The binder covers a surface of a bacterial DUF985 domain-containing protein made largely of loops and short helical stretches, where phenylalanine, proline and leucine side chains lie among charged ones. It is an 86-residue minibinder that meets this target with its third and fourth helices and the loop between them. All structures and outcomes here are computed predictions, untested by experiment.

Target: MNTWPAKAWIEALDLQPHPEGGYFREVYRSAGSIPRAVLPSGFQGGDRAYCTSIYFLLPSTACSRLHRIASDELWHFYTGSSLTLHVILPTGEYQPLRLGINLDQGEQLQQVVPAGAWFGATVDTPDSFSLVGCTVAPGFDFRDFELGDRQQLQQQFPQHQRLIERLTL

Starting binder: MTEEELREAEIRELERELEAIGRENEEAAALYRAAVNAAGGGVSAGPRVVHSTRAALRRLPSGSPEFRSVNRFMDVLLRLLMVRFQ

This is the structural model for those sequences.
């Protein structure tokens, strides 16, 4: 098992700071695209690749901040600490999704964040990190990216004020 | 250089990069002005500026020079947010 510290993984995989938190690099983008005319109504401004995939590394000292996109997003565990995806469904229901290798403790190797849900992430073990893969289909595009505003999210989901405070700017 | 001085230098470099993108065309210039106006000094990288930048990307023709500038503006804007609020 590779026990490299976070910095070694960041250097080895050539990861860059990610807009929502952590470090990433896009490792796949389909050459083919889905024409805008046949995309669901939530996809605006043009075509999308069939899918995209990234490496994503999140140190325990950071979080992935609440955001949403128009596509489903698959998360795959690679190494490090288990990670919690904090999902707020459009209904307001909170769903913690644990990603990791300890299946008997309720972790899963893969998790899906459904399109339109607000989500962020935290690393479960202090002084650690999580390395995962994230795959988005239709492919990632800034036209679909929405960074959560603390005040607006707290107004929309008053039952989740502390979670929102923790995972927003 | 201390770690804090390195971080502040990175913030200034990202702010200069946003300004440079803002000189490329009027779409980028409008976003840069909005980011500066939303700050009490410096450049804002908050959700309102991110939202405005996304809205511009949705309007602009894919592959246009304006789209490419605004897409890069979004990337740099979000990097500034990351460095500033680690």
């Amino acid at each position: 098992m590779n026990t490299w510290p976070a910095k070694a993984w960041i250097e080895a995989l050539d990861l860059q700071p990610h807009p929502e938190g952590g470090y990433f690099r896009e490792v796949y983008r389909s050459a083919g695209s889905i024409p805008r005319a046949v995309l669901p109504s939530g996809f605006q401004g043009g075509d999308r690749a069939y899918c995209t995939s990234i490496y994503f590394l999140l140190p325990s000292t950071a979080c992935s901040r609440l955001h949403r996109i128009a596509s489903d997003e698959l998360w795959h565990f690679y190494t490090g600490s288990s990670l919690t995806l904090h999902v707020i469904l459009p209904t307001g229901e909170y769903q913690p999704l644990r990603l990791g290798i300890n299946l008997d403790q309720g972790e899963q190797l893969q998790q899906v964040v459904p399109a339109g849900a607000w989500f962020g992430a935290t690393v479960d073990t202090p002084d650690s990190f999580s390395l995962v893969g994230c795959t988005v289909a239709p492919g990632f595009d800034f036209r679909d990216f929405e960074l959560g505003d603390r005040q607006q999210l707290q107004q929309q989901f008053p039952q989740h004020q502390r979670l929102i405070e923790r995972l927003t700017l | 250089m201390t770690e804090e001085e390195l971080r502040e230098a990175e913030i200034r470099e990202l702010e200069r990069e946003l300004e440079a993108i803002g000189r490329e065309n009027e779409e980028a210039a409008a976003l840069y002005r909005a980011a500066v106006n939303a700050a009490g000094g410096g450049v804002s990288a908050g959700p309102r500026v991110v939202h405005s930048t996304r809205a511009a990307l949705r309007r602009l023709p894919s592959g246009s020079p304006e789209f490419r500038s605004v897409n890069r503006f979004m990337d740099v804007l979000l990097r500034l947010l990351m460095v500033r609020f680690q």

Each mutant is compared with its parent, the best design up to that point. Residues belong to the binder unless marked as the target's.

## S62D

Loop residue S62 hydrogen-bonds to target R143. The binder with S62D is predicted to bind far more avidly than the parent, and the mutation is carried forward. D62 forms a salt bridge with target R143 and a hydrogen bond to the backbone of target D47. These likely outweigh repulsion from that residue's nearby negative charge.

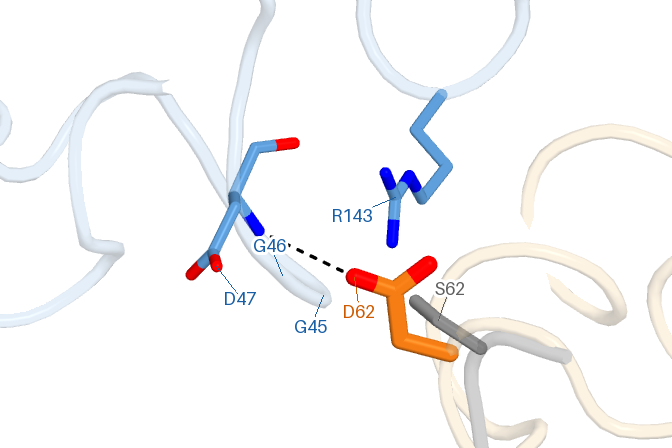
S62D, with the old side chain gray, the new one orange, and target G45, G46, D47 and R143 blue. Dashes in these pictures mark polar contacts in a single prediction; a bond that most other predictions lack is treated as absent in the text.

## D75L

D75, in helix 4, rests against target F142. Predicted binding after D75L is on par with the parent's, so D75 stays. Leucine also reaches target P19, but P47 and V50 lose their target contacts, which may offset the added nonpolar packing.

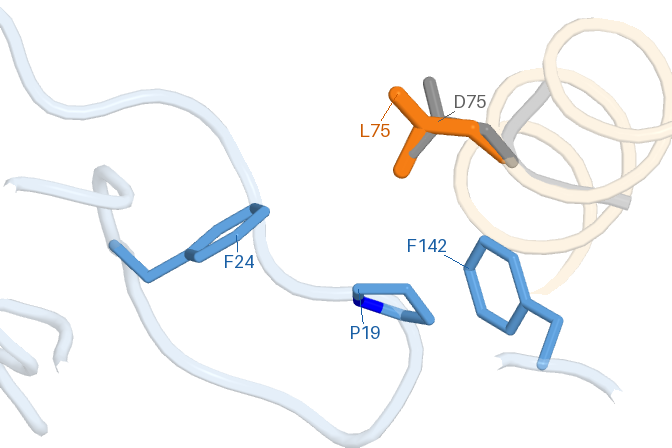
D75L with target P19, F24 and F142.

## R58P+N71S

R58, in helix 3, lies against target Q44 and R143 and hydrogen-bonds to the latter's backbone, while N71, in helix 4, grazes target F142. With R58P+N71S introduced, predicted affinity falls sharply. The binder cannot be placed reliably. Proline may disrupt helix 3, but the two effects cannot be separated.

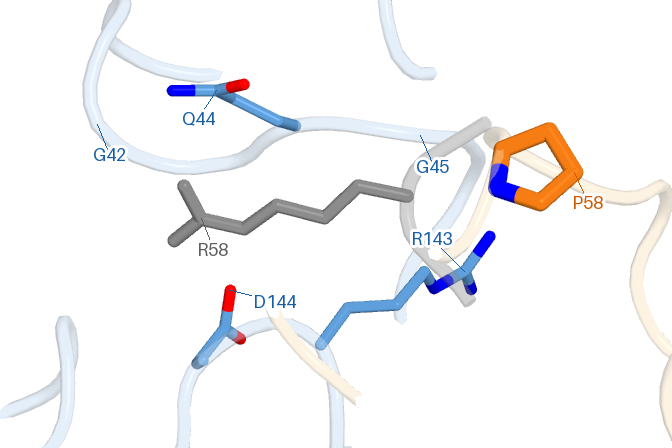
R58P overlaid on the parent's pose, with target Q44, R143 and D144.

## R58N

R58N alone replaces the arginine spanning target Q44 and R143. Owing to this mutation, the modelled complex weakens greatly. Asparagine keeps the packing and backbone hydrogen bond with target R143 but misses target Q44, suggesting that arginine's reach or charge matters.

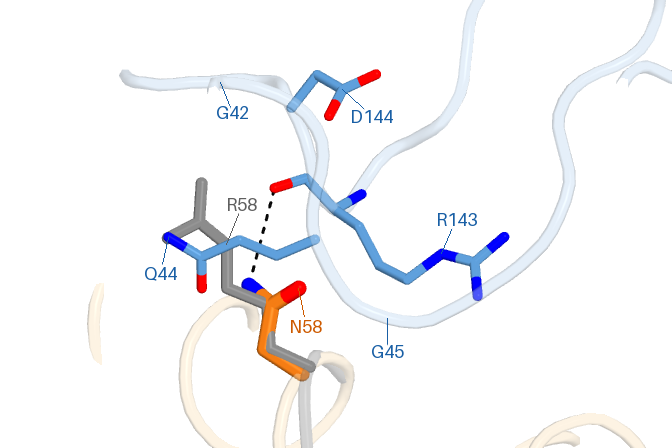
R58N with target Q44, R143 and D144.

## N71D

N71 makes only glancing contact with target F142. Here N71D lowers predicted binding steeply. No dependable binding arrangement emerges, so contacts cannot explain the loss. A negative charge may be costly beside the target's nonpolar ring.

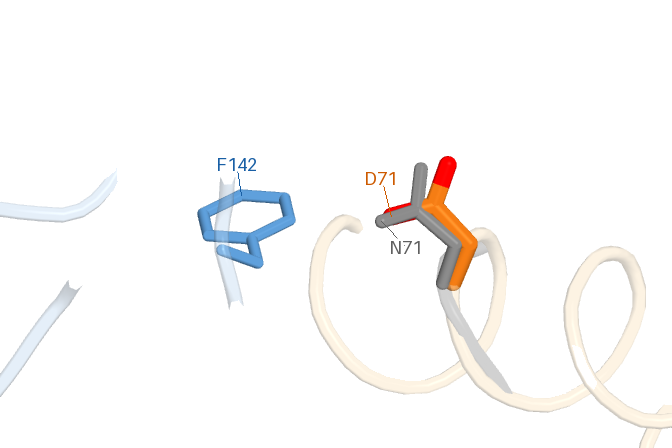
N71D overlaid on the parent's pose, with target F142.

## H51R+D75F

H51, in helix 3, has no lasting contact with the target, and D75 touches target F142. The binder with H51R+D75F is expected to bind more avidly than the parent, and both mutations are kept. F75 nestles among target P19, F24 and F142, and R79 now meets target P17, although P47 and V50 lose packing. R51 finds no regular partner. Aromatic packing is a plausible cause, but this mutant alone cannot assign the credit.

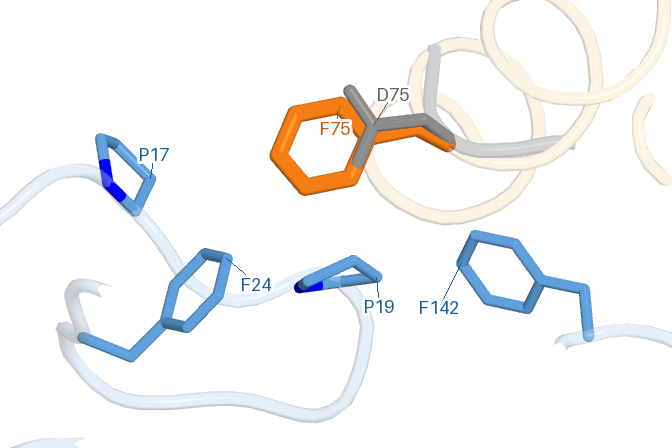
D75F with target P17, P19, F24 and F142.

## R51T

R51 does not consistently touch the target. Computed binding after R51T matches the parent's, and R51 stays. Threonine is equally unengaged, suggesting that this position matters little. R54 gains a salt bridge with target E146, without evident benefit.

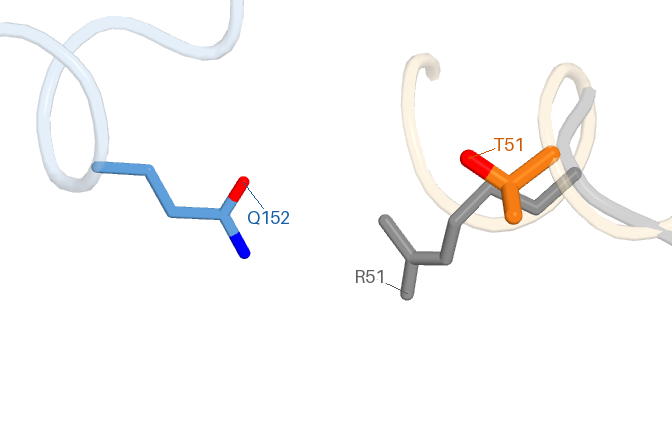
R51T with target Q152.

## R54H

R54, in helix 3, lies along target R143 and hydrogen-bonds to the backbone of target F145. With R54H introduced, predicted affinity falls. Histidine keeps both interactions and adds a backbone hydrogen bond to target R143, but L57 loses target R143 and R58 loses target Q44. The shorter, mostly neutral side chain may alter how helix 3 sits.

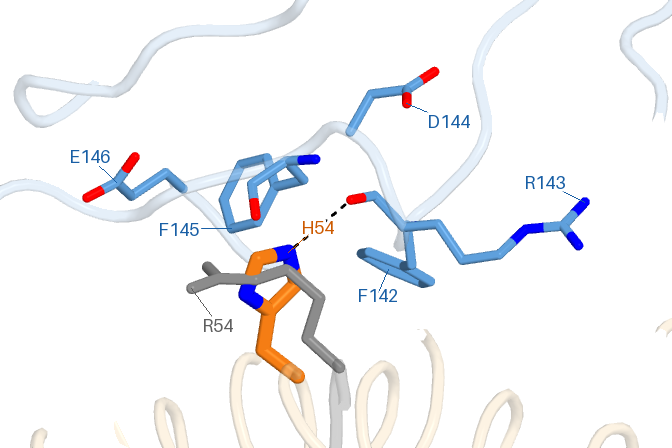
R54H with target F142, R143, F145 and E146.

## R84L

R84, late in helix 4, has no persistent target partner. With R84L, the modelled complex stays as stable as before, and the parent is retained. Leucine makes no lasting contact either, which probably explains the indifference.

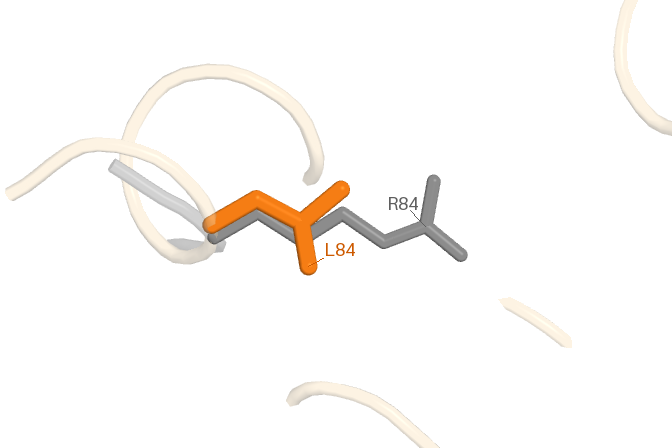
R84L, with no target residue near enough to draw.

## D62N+L78N

D62 pairs with target R143, touches target G46 and hydrogen-bonds to the backbone of target D47. L78, in helix 4, sits among target P19, F142 and F145. Here D62N+L78N lowers predicted binding drastically, and the binder's placement becomes uncertain. Removing the salt bridge's charge and putting an amide in a nonpolar cluster could each be responsible.

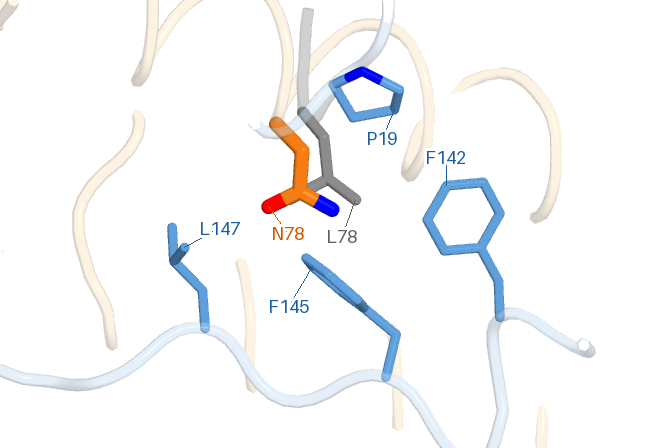
L78N with target P19, F142, F145 and L147.

## L57Q

L57, in helix 3, presses against target F142 and R143. The binder with L57Q is predicted to bind far less avidly than the parent. It has no well-defined position on the target. A polar amide probably suits neither the phenyl ring nor the arginine's hydrocarbon stem.

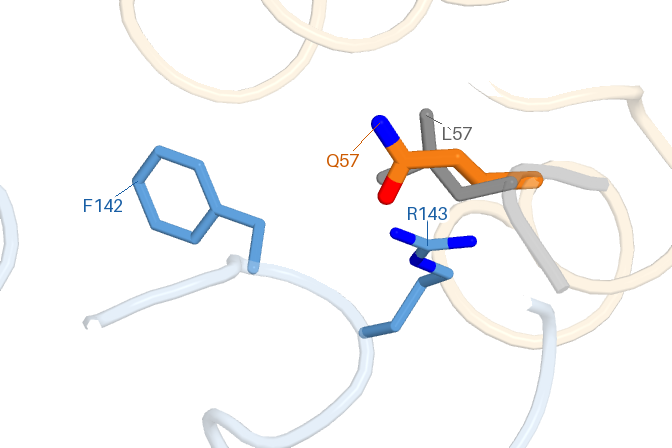
L57Q with target F142 and R143.

## L57T

L57T changes the same leucine beside target F142 and R143. Predicted binding after this mutation is far worse than the parent's. Again the binder cannot be placed with confidence. Threonine is shorter, more polar and less suited to helices, so like glutamine it likely fails to replace leucine's packing.

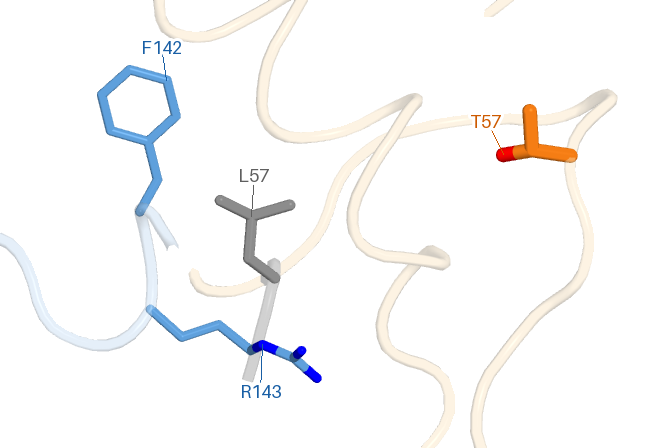
L57T overlaid on the parent's pose, with target F142 and R143.

## R54F

The parent's R54 contacts target R143 and the backbone of target F145. With R54F introduced, computed affinity falls steeply. The ring meets target F142 and F145, but the hydrogen bond disappears, as do the contacts of L57 with target R143 and R58 with target Q44. Nonpolar packing apparently cannot stand in for a flexible, charged side chain here.

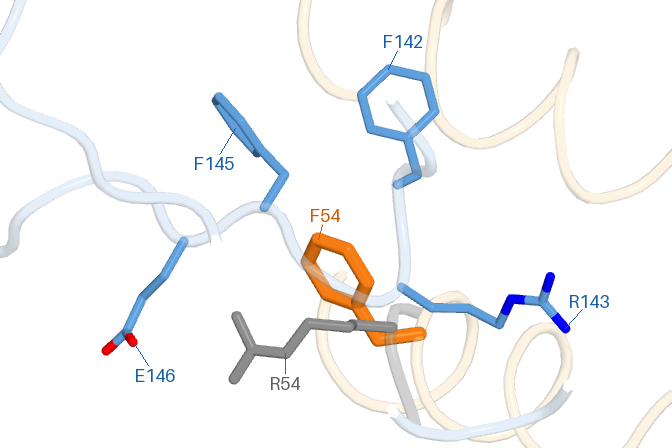
R54F with target F142, R143, F145 and E146.

## R54Y

R54Y puts a hydroxyl-bearing ring where arginine meets target R143 and F145. Owing to this mutation, the predicted complex weakens greatly. Tyrosine hydrogen-bonds to the backbone of target F145, so that bond alone seems insufficient. L57 loses target F142, and R58 loses target Q44. All three rings tried here remove a positive charge and disturb these neighbours, a likely shared cause.

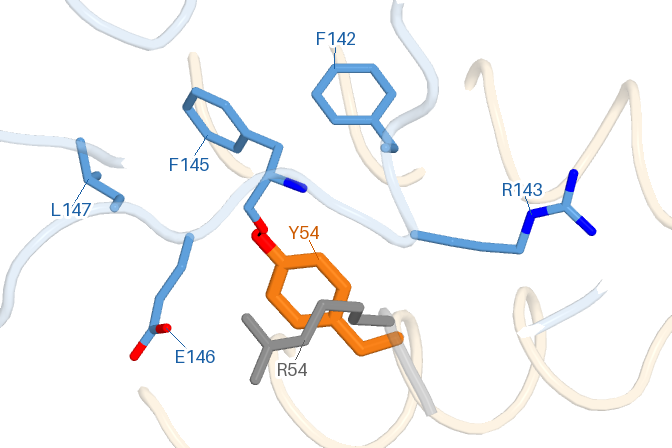
R54Y with target F142, R143, F145 and E146.

## F75D

F75 sits among target P19, F24 and F142, and F75D restores the starting aspartate while leaving R51. Here the mutation lowers predicted binding. Aspartate touches only target F142, and M82 loses target E20, R65 and L169. This isolates position 75 and supports phenylalanine as the source of the gain from H51R+D75F. Its ring reaches target F24, which leucine does not, perhaps explaining their different outcomes.

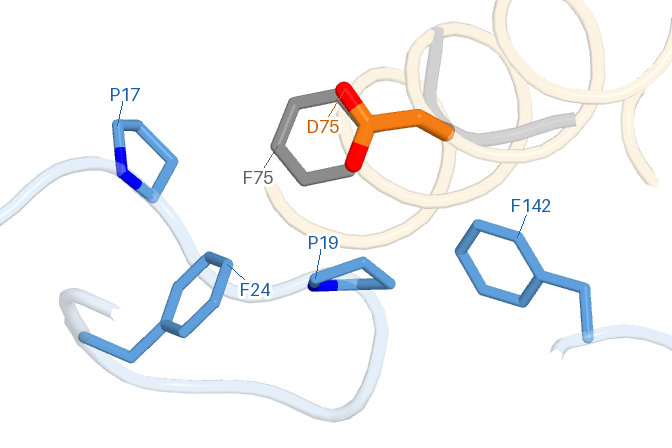
F75D with target P17, P19, F24 and F142.

## F67Y

F67, in helix 4, leans on target R143. The binder with F67Y is expected to bind about as avidly as the parent, so F67 stays. Tyrosine keeps the packing and adds hydrogen bonds to target D141 and R143. These may merely replace bonds to water.

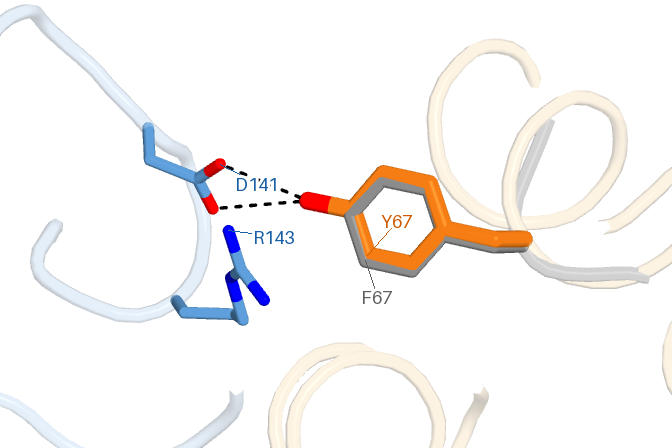
F67Y with target D141 and R143.

## P47L

P47, in helix 3, only brushes target D149. Predicted binding after P47L is better than the parent's, and the mutation is carried forward. Leucine lies against target L147 and D149. V43 gains target L169 as L81 loses it, and R54 forms a salt bridge with target E146. The gain may reflect added nonpolar contact, a more regular helix without proline, or both.

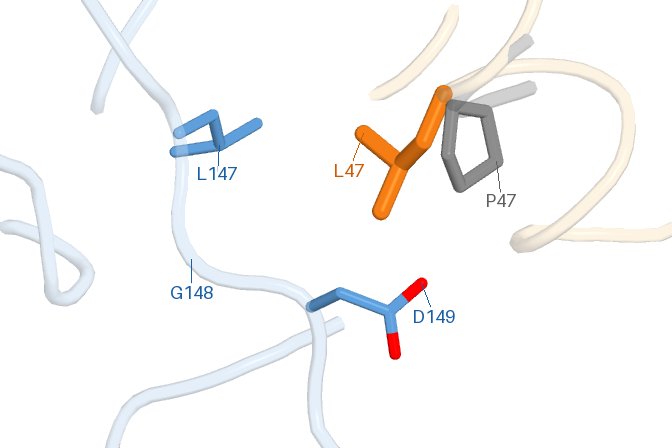
P47L with target L147, G148 and D149.

## L57W+N71W

L57 contacts target F142 and R143, while N71 skims target F142. With L57W+N71W introduced, predicted affinity falls sharply. Both tryptophans meet target F142, and W57 still touches target R143. However, R54 loses its salt bridge, and D62 loses target G46 and the backbone bond to target D47. The added bulk may shift the binder, though neither mutation can be blamed alone.

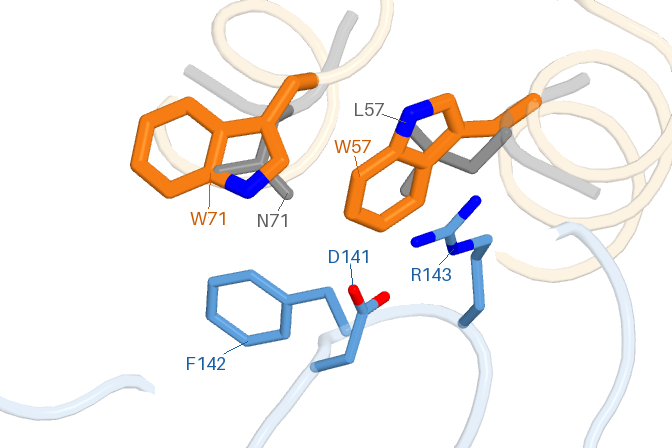
L57W+N71W with target D141, F142 and R143.

## What the predictions favor

The best design of the series carries P47L+H51R+S62D+D75F. It is predicted to bind far better than the starting binder, with a confidently modelled interface.

Final binder: MTEEELREAEIRELERELEAIGRENEEAAALYRAAVNAAGGGVSAGLRVVRSTRAALRRLPDGSPEFRSVNRFMFVLLRLLMVRFQ

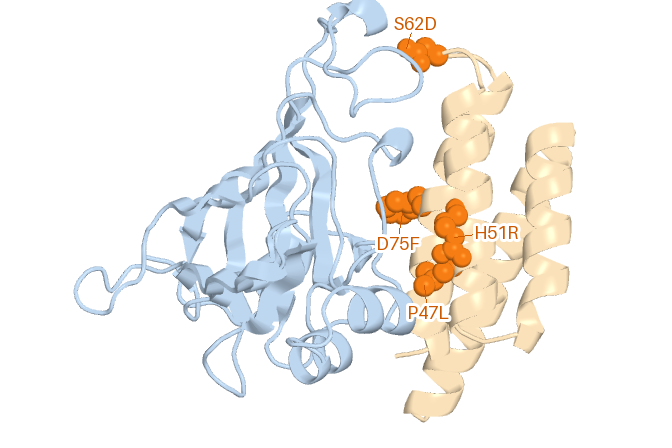
The final complex, with the target pale blue, the binder pale orange and side chains that differ from the start as orange spheres.

The predictions favor a binder that surrounds target F142 and R143. On the polar side, they favor aspartate at 62 to pair with target R143, and long, flexible arginines at 54 and 58, which bond to the target's backbone and reach target E146 and Q44. On the nonpolar side, they favor leucine at 57, phenylalanine at 75 against target P19, F24 and F142, and leucine at 47 against target L147. L78 also sits in the nonpolar cluster, though its contribution is never isolated.

The substitutions tried at 51, 67 and 84 make little predicted difference. The predictions argue against rings at 54, polar side chains at 57, shortening 58 to asparagine, a negative charge at 71, and paired tryptophans at 57 and 71.